The surface this binder covers is made of helices and adjoining loops, where acidic side chains lie alongside histidines, nonpolar residues and a basic patch. It belongs to the target, a contact-dependent growth inhibition system immunity protein from Bacillaceae.

The target sequence is: MKSKSFDDLENFLTAHFHQDIVSPDEELKEFVNSVSEKRILLIANEIIYFLAENISNEEKDYFIEECCELYFPSLGVTPIQWLENVAQKLENAIQREN

The starting design, a 69-residue minibinder, is: SITLDMLKIIRAKVWEVLDDVTFGDPLDEKAARELMKDSEEVAKELKKMGSFRNAKFLERFVKTMKERL

Structure prediction before any mutation:
Amino acid sequence: MKSKSFDDLENFLTAHFHQDIVSPDEELKEFVNSVSEKRILLIANEIIYFLAENISNEEKDYFIEECCELYFPSLGVTPIQWLENVAQKLENAIQREN
Amino acid sequence: SITLDMLKIIRAKVWEVLDDVTFGDPLDEKAARELMKDSEEVAKELKKMGSFRNAKFLERFVKTMKERL
């Protein structure tokens, strides 16, 4: 991986958070049921690393909005806040299965 | 044309192959090539339906596998 690439995060967001979904929570459930715990941990870690990147919040928001087709104002959160919640839900899914 | 159930099936298969590649598990090359072909066909149908993010996921999978195979 070259200087921190987020391709796995981008793939995850693109596949599961688009205009045709019923809800983000249902897509997270589908993802967790479709992949290995190693994949869940990989994505959760990529989110943590991405949010820790030394770039502006505007740049982080832009990346998230480019990957997703979600309308974050109707969700009541910023894109960063939403992604933080996703990471927490993924970590909870790992703990529940362990 | 592409039902939600069909999308879930192919998406799960793609994730399984990507897990094998990422985590160093043995790859069934013939099955992976068949999935690549199916993914290209489903991506075309998804674009016709306006489901562009799902199509993009499948197209990225194909690109990734062309680099690996």

Every structure and every effect on binding described here is a computed prediction, and none has been measured. Each mutant makes a swap in the running best, which at first is the starting design.

True or false: compared with the running best, D19G changes predicted binding very little. False; predicted binding deteriorates sharply, and D19 stays. From the binder's first helix, this aspartate hydrogen-bonds to the side chain and backbone of target S36 and forms a salt bridge with target R39. Glycine has no side chain to do either job, and it tends to destabilise helices. The mutant cannot be placed on the target with confidence, so both explanations are inferences.

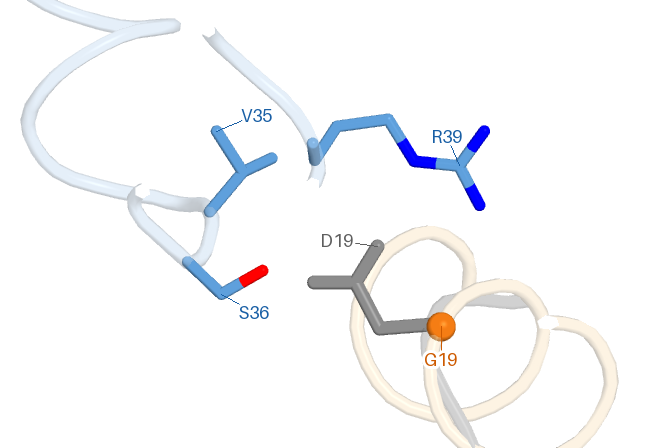
D19G is laid onto the earlier design's pose near target V35, S36 and R39, with the old side chain in gray, the new one in orange and target residues in blue. These views use one predicted model apiece and draw its polar contacts as dashes; the discussion ignores those that don't recur across predictions.

Is W15I expected to be affinity-enhancing or affinity-reducing? It is expected to be strongly reducing, and the swap is dropped. Binder W15, also in the first helix, nestles among target N11, F12, F31, V35 and R39 and hydrogen-bonds to target H16. With isoleucine, no reliable bound arrangement emerges. Being hydrophobic is apparently not enough here: isoleucine has neither the breadth of the indole ring nor its hydrogen-bond donor.

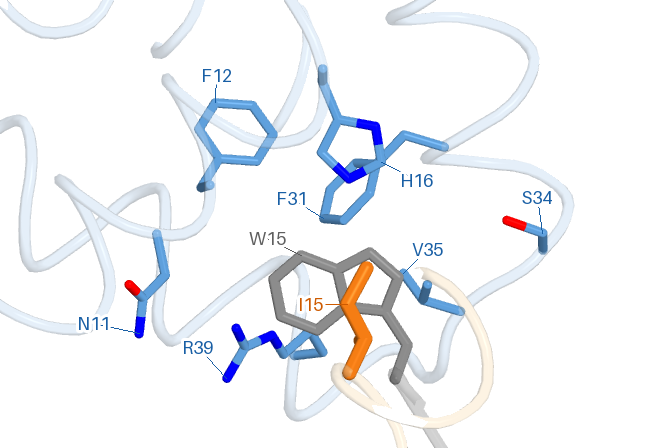
W15I is shown among target N11, F12, H16, F31, V35 and R39.

Does the N54D mutant enhance predicted binding? No, predicted binding is about the same, and the running best is unchanged. In the binder's third helix, N54 rests against target H18 and hydrogen-bonds to it. Aspartate, similar in shape, keeps the bond but loses the packing. Binder S51 also loses its hydrogen bond to target D20, and binder K56 its contact with target T14, which suggests these contacts matter little in this design.

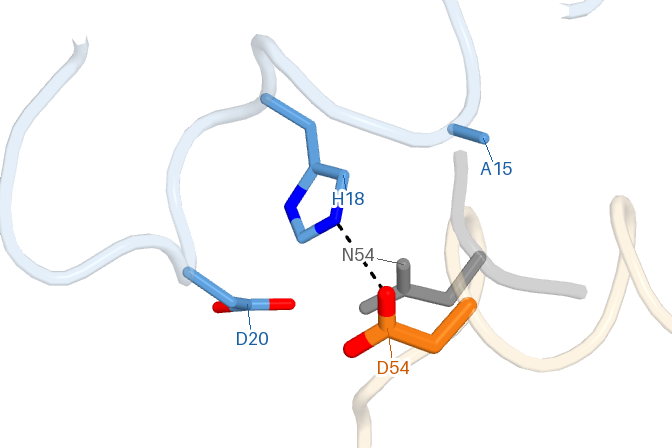
N54D is shown beside target A15, H18 and D20.

How does F57M alter the way the binder recognises the target? Modelled recognition is essentially unchanged, so F57 stays. This third-helix ring lies against target N11 and A15, whereas methionine touches only A15. Elsewhere, binder R11 gains a hydrogen bond to target H16, and binder K56 leaves target T14. A long, flexible nonpolar side chain seems an adequate substitute for the ring.

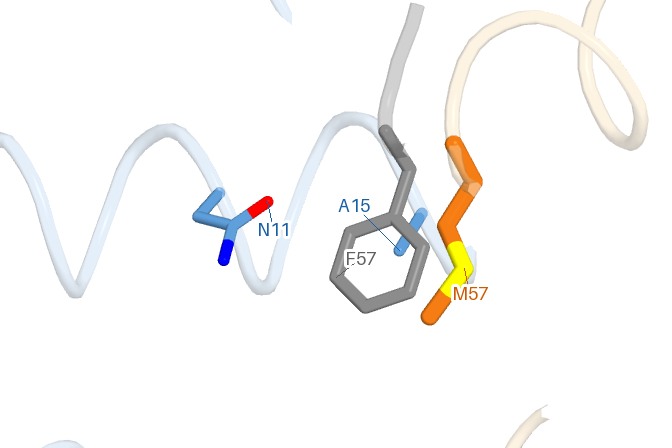
F57M is shown with target N11 and A15.

True or false: N54R makes little difference to predicted binding. False; predicted binding improves greatly, and this mutant becomes the running best. Arginine gives up the asparagine's hydrogen bond to target H18 but still lies against that residue, and it reaches target D20 to form a salt bridge. Its length and positive charge probably suit this acidic loop position. Other contacts shift too: binder R11 and W15 engage target H16 more fully, while binder K8, S51 and R53 lose contacts with target E30, D20 and T14, respectively.

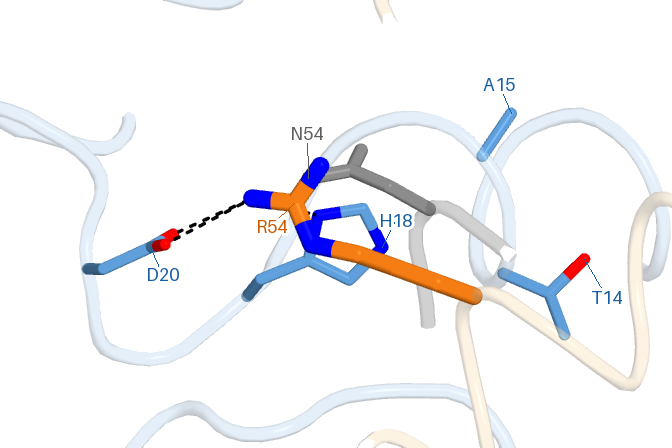
N54R is shown near target T14, A15, H18 and D20.

Is R11Q expected to raise affinity or lower it? It is expected to lower it, so R11 is retained. This first-helix arginine lies across target A15 and H16, hydrogen-bonds to both and forms a salt bridge with target E27. Glutamine keeps only the bond to the backbone of target A15. Shorter and uncharged, it presumably cannot replace a side chain that supplies packing and charge pairing together.

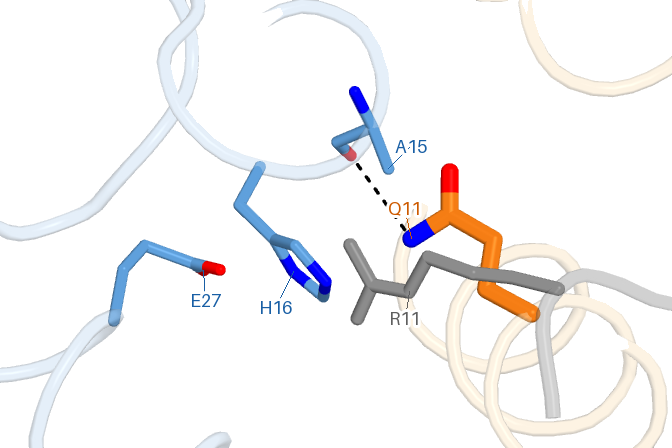
R11Q is shown with target A15, H16 and E27.

Does the F57V mutant strengthen computed binding? No, it greatly weakens computed binding and is set aside. In the running best, binder F57 spans target N11, T14 and A15, but valine reaches only T14. Binder R11 also loses its hydrogen bond to target H16, and binder W15 its contact with target N11. Since methionine is tolerated in the starting design, reach probably matters more than aromaticity. Valine's branching near the backbone may also suit the helix poorly.

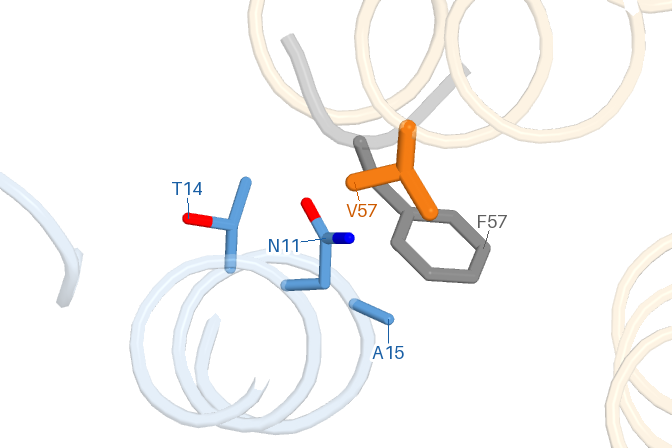
F57V is shown beside target N11, T14 and A15.

How does K8G affect recognition of the target? Predicted recognition hardly changes, and the swap is not carried forward. Binder K8, in the first helix, forms a salt bridge with target E30 in the running best, while glycine makes no lasting target contact. A salt bridge can contribute little when water competes well for both charges, which may be the case here.

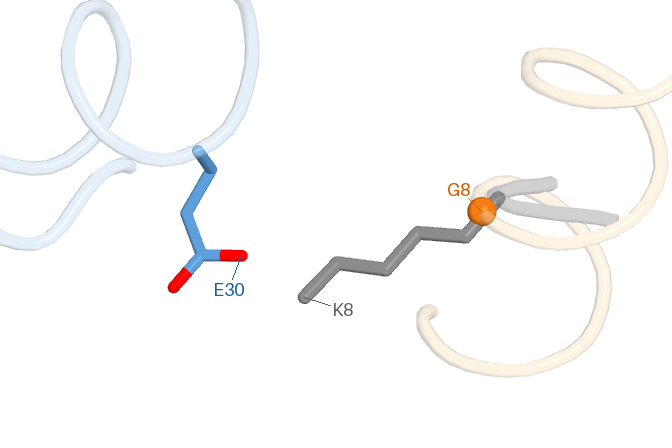
K8G is shown with target E30.

True or false: R54H leaves predicted binding close to that of the running best. False; predicted binding falls steeply, and R54 stays. Histidine touches target H18 and hydrogen-bonds to it, but the salt bridge to target D20 disappears. Gains elsewhere, including a hydrogen bond from binder S51 to target Q19, do not make up the difference. Histidine is shorter than arginine and mostly neutral, so the result supports a role for the charge pair.

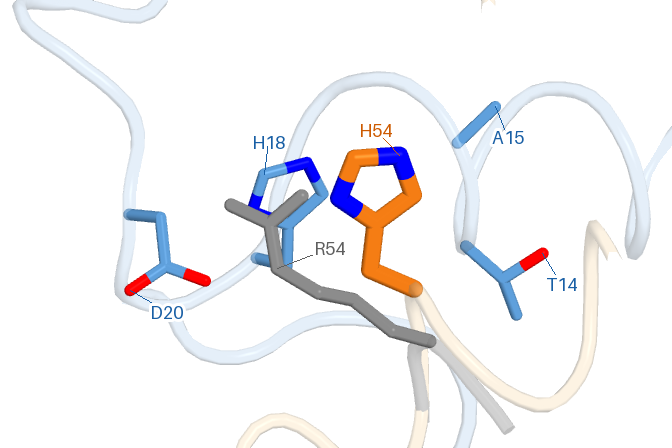
R54H is shown near target T14, A15, H18 and D20.

Is R53M expected to enhance or reduce affinity? It is expected to enhance it, and M53 joins R54 in the running best. In the third helix, binder R53 hydrogen-bonds to the backbone of target E65, E66 and C68 and leans on target C68 and E69. Methionine forfeits those bonds but fits against target T14, H18, C67, C68 and E69. Binder R11 also gains a salt bridge with target E30, and binder K56 a contact with target T14. This patch seems to favor nonpolar packing, perhaps because a charged group pays more to shed its water.

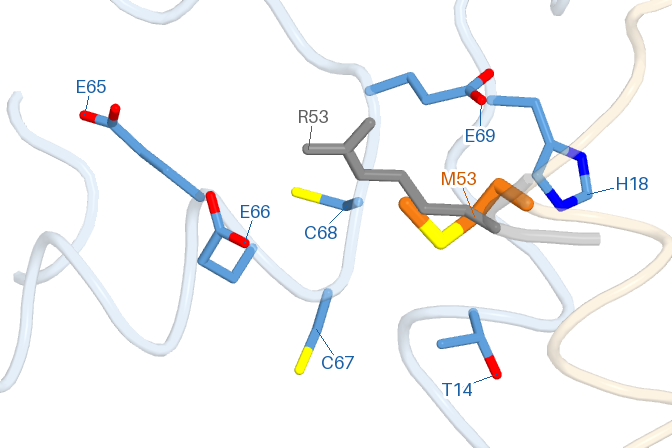
R53M is shown among target T14, H18 and E65 through E69.

Does the L7Y mutant enhance predicted binding to the target? Yes, predicted binding improves, and Y7 is carried forward. Binder L7, in the first helix, has no consistent contact with the target. Tyrosine reaches across to lie against target H18 and hydrogen-bond to the backbone of target A15. Meanwhile, binder K56 gains a salt bridge with target E10, and binder K8 loses its bridge with target E30. The larger side chain probably helps by bringing an idle position into the interface.

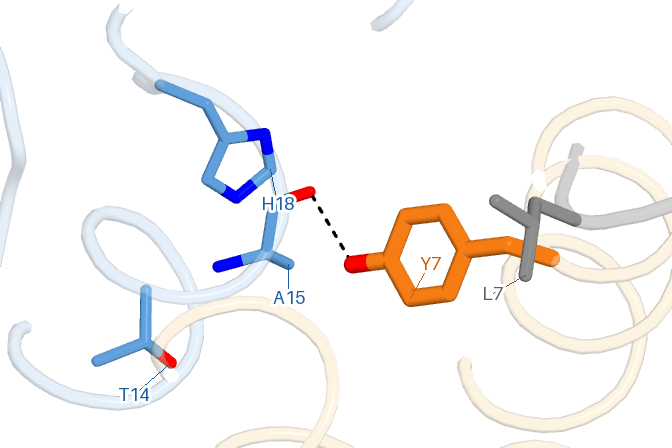
L7Y is shown beside target T14, A15 and H18.

How does M53L change the way the binder recognises the target? Computed recognition is much the same, and M53 remains. Leucine keeps the contacts with target T14, C67, C68 and E69, although both it and binder Y7 are now out of touch with target H18. The patch appears to accept either of these similarly sized nonpolar side chains.

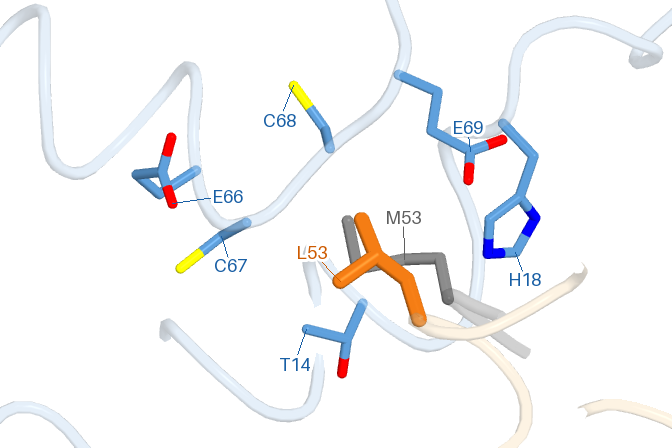
M53L is shown among target T14, H18 and E66 through E69.

True or false: R54Q has very little effect on predicted binding. False; predicted binding deteriorates, and the swap is dropped. Like arginine in the running best, glutamine rests on target H18 and hydrogen-bonds to it, but it meets target D20 with a hydrogen bond in place of a salt bridge. Binder L4 and S51 pick up contacts with target D20, while binder Y7 slips off target H18. A neutral partner for the aspartate seems to be worth less than a charged one.

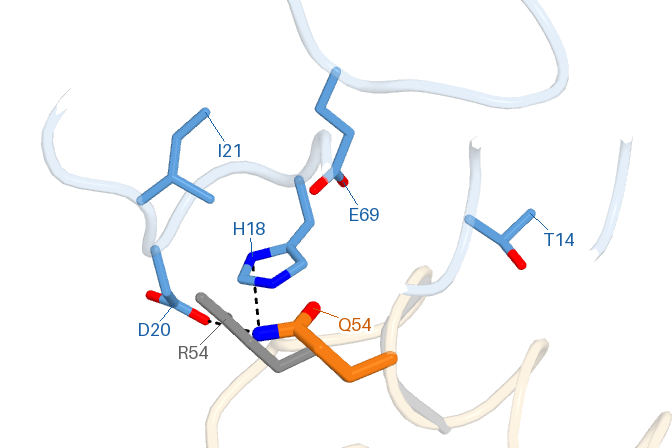
R54Q is shown near target T14, H18, D20, I21 and E69.

Is L18Y expected to increase affinity or decrease it? It is expected to do neither, so L18 stays. This first-helix residue hydrogen-bonds to target R39 through its backbone. Tyrosine instead touches target N11, and binder R60 loses a hydrogen bond to the backbone of target D7. The gain and the losses may roughly cancel.

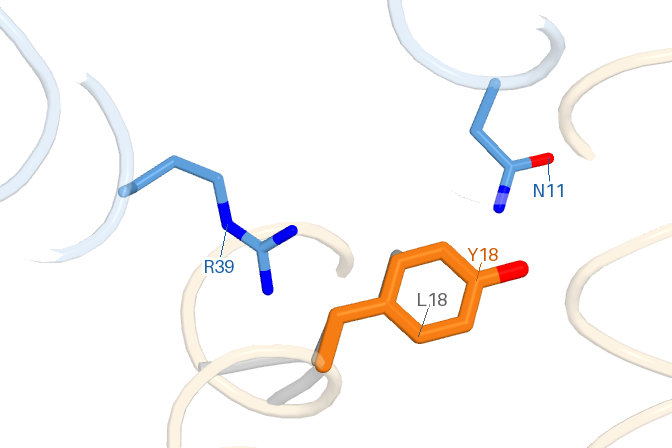
L18Y is shown with target N11 and R39.

Does the R54L mutant improve modelled binding? No, it reduces modelled binding, and the running best keeps R54. Leucine preserves the packing against target H18 but can neither hydrogen-bond to it nor pair with target D20. Binder Y7 and M53 also lose contact with target H18, though binder L4 now touches target D20. The missing charge is again the likely cause, but the contacts do not explain why histidine's predicted penalty, in an earlier design, is larger.

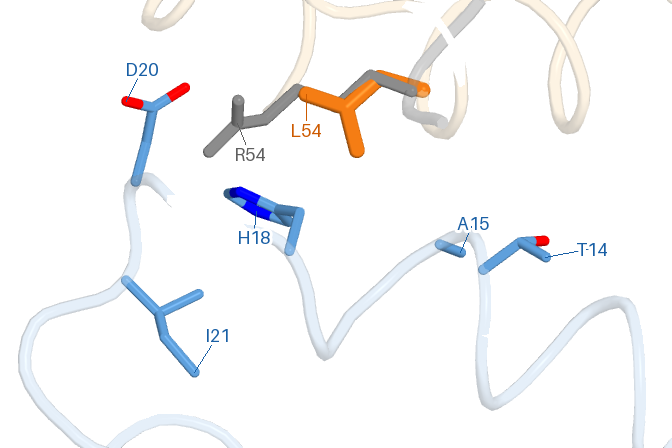
R54L is shown near target T14, A15, H18, D20 and I21.

How does Y7F alter recognition of the target? Predicted recognition is about the same, and Y7 stays. Without the hydroxyl, phenylalanine loses the hydrogen bond to the backbone of target A15, yet its ring lies against target A15 and H18. This suggests that tyrosine's advantage over leucine comes mainly from the aromatic ring.

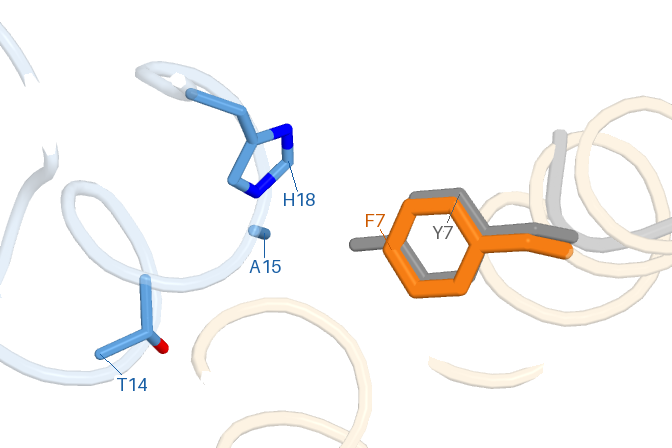
Y7F is shown beside target T14, A15 and H18.

The best design overall carries L7Y, R53M and N54R. It is predicted to bind far better than the starting design, and its interface is modelled with confidence.

Its sequence is: SITLDMYKIIRAKVWEVLDDVTFGDPLDEKAARELMKDSEEVAKELKKMGSFMRAKFLERFVKTMKERL

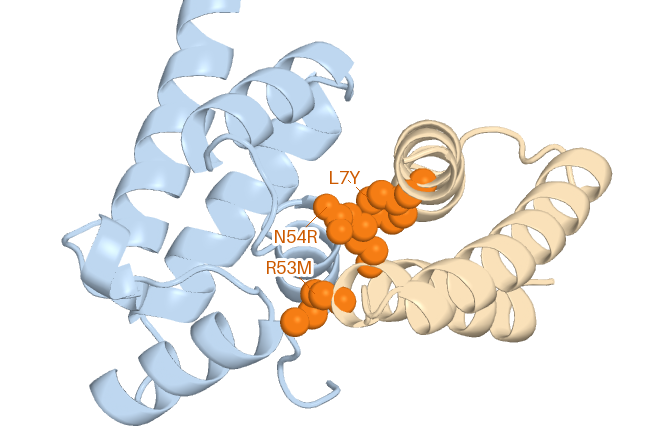
The whole final complex is shown with the target in pale blue, the binder in pale orange and the side chains that differ from the start as orange spheres.

On the binder's first helix, the predictions favor W15 against the patch around target F12, F31 and V35, D19 paired with target S36 and R39, and R11 stretching across target A15 and H16 to the nearby glutamates. They also favor an aromatic ring, tyrosine or phenylalanine, at binder position 7. Binder T22 and F23 contact the region around target R39, and the third helix's R60 meets target D7 and E10, but no swap tests them.

Elsewhere on the third helix, the predictions favor arginine at position 54 to reach target D20, methionine or leucine at 53 beside target C67 and C68, and a long nonpolar side chain such as phenylalanine or methionine at 57. Binder positions 8 and 18 tolerate the swaps tried. For predicted binding, the changes to avoid are shrinking W15, stripping the side chain from D19, shortening F57 to valine, and replacing R11 or R54 with a neutral residue.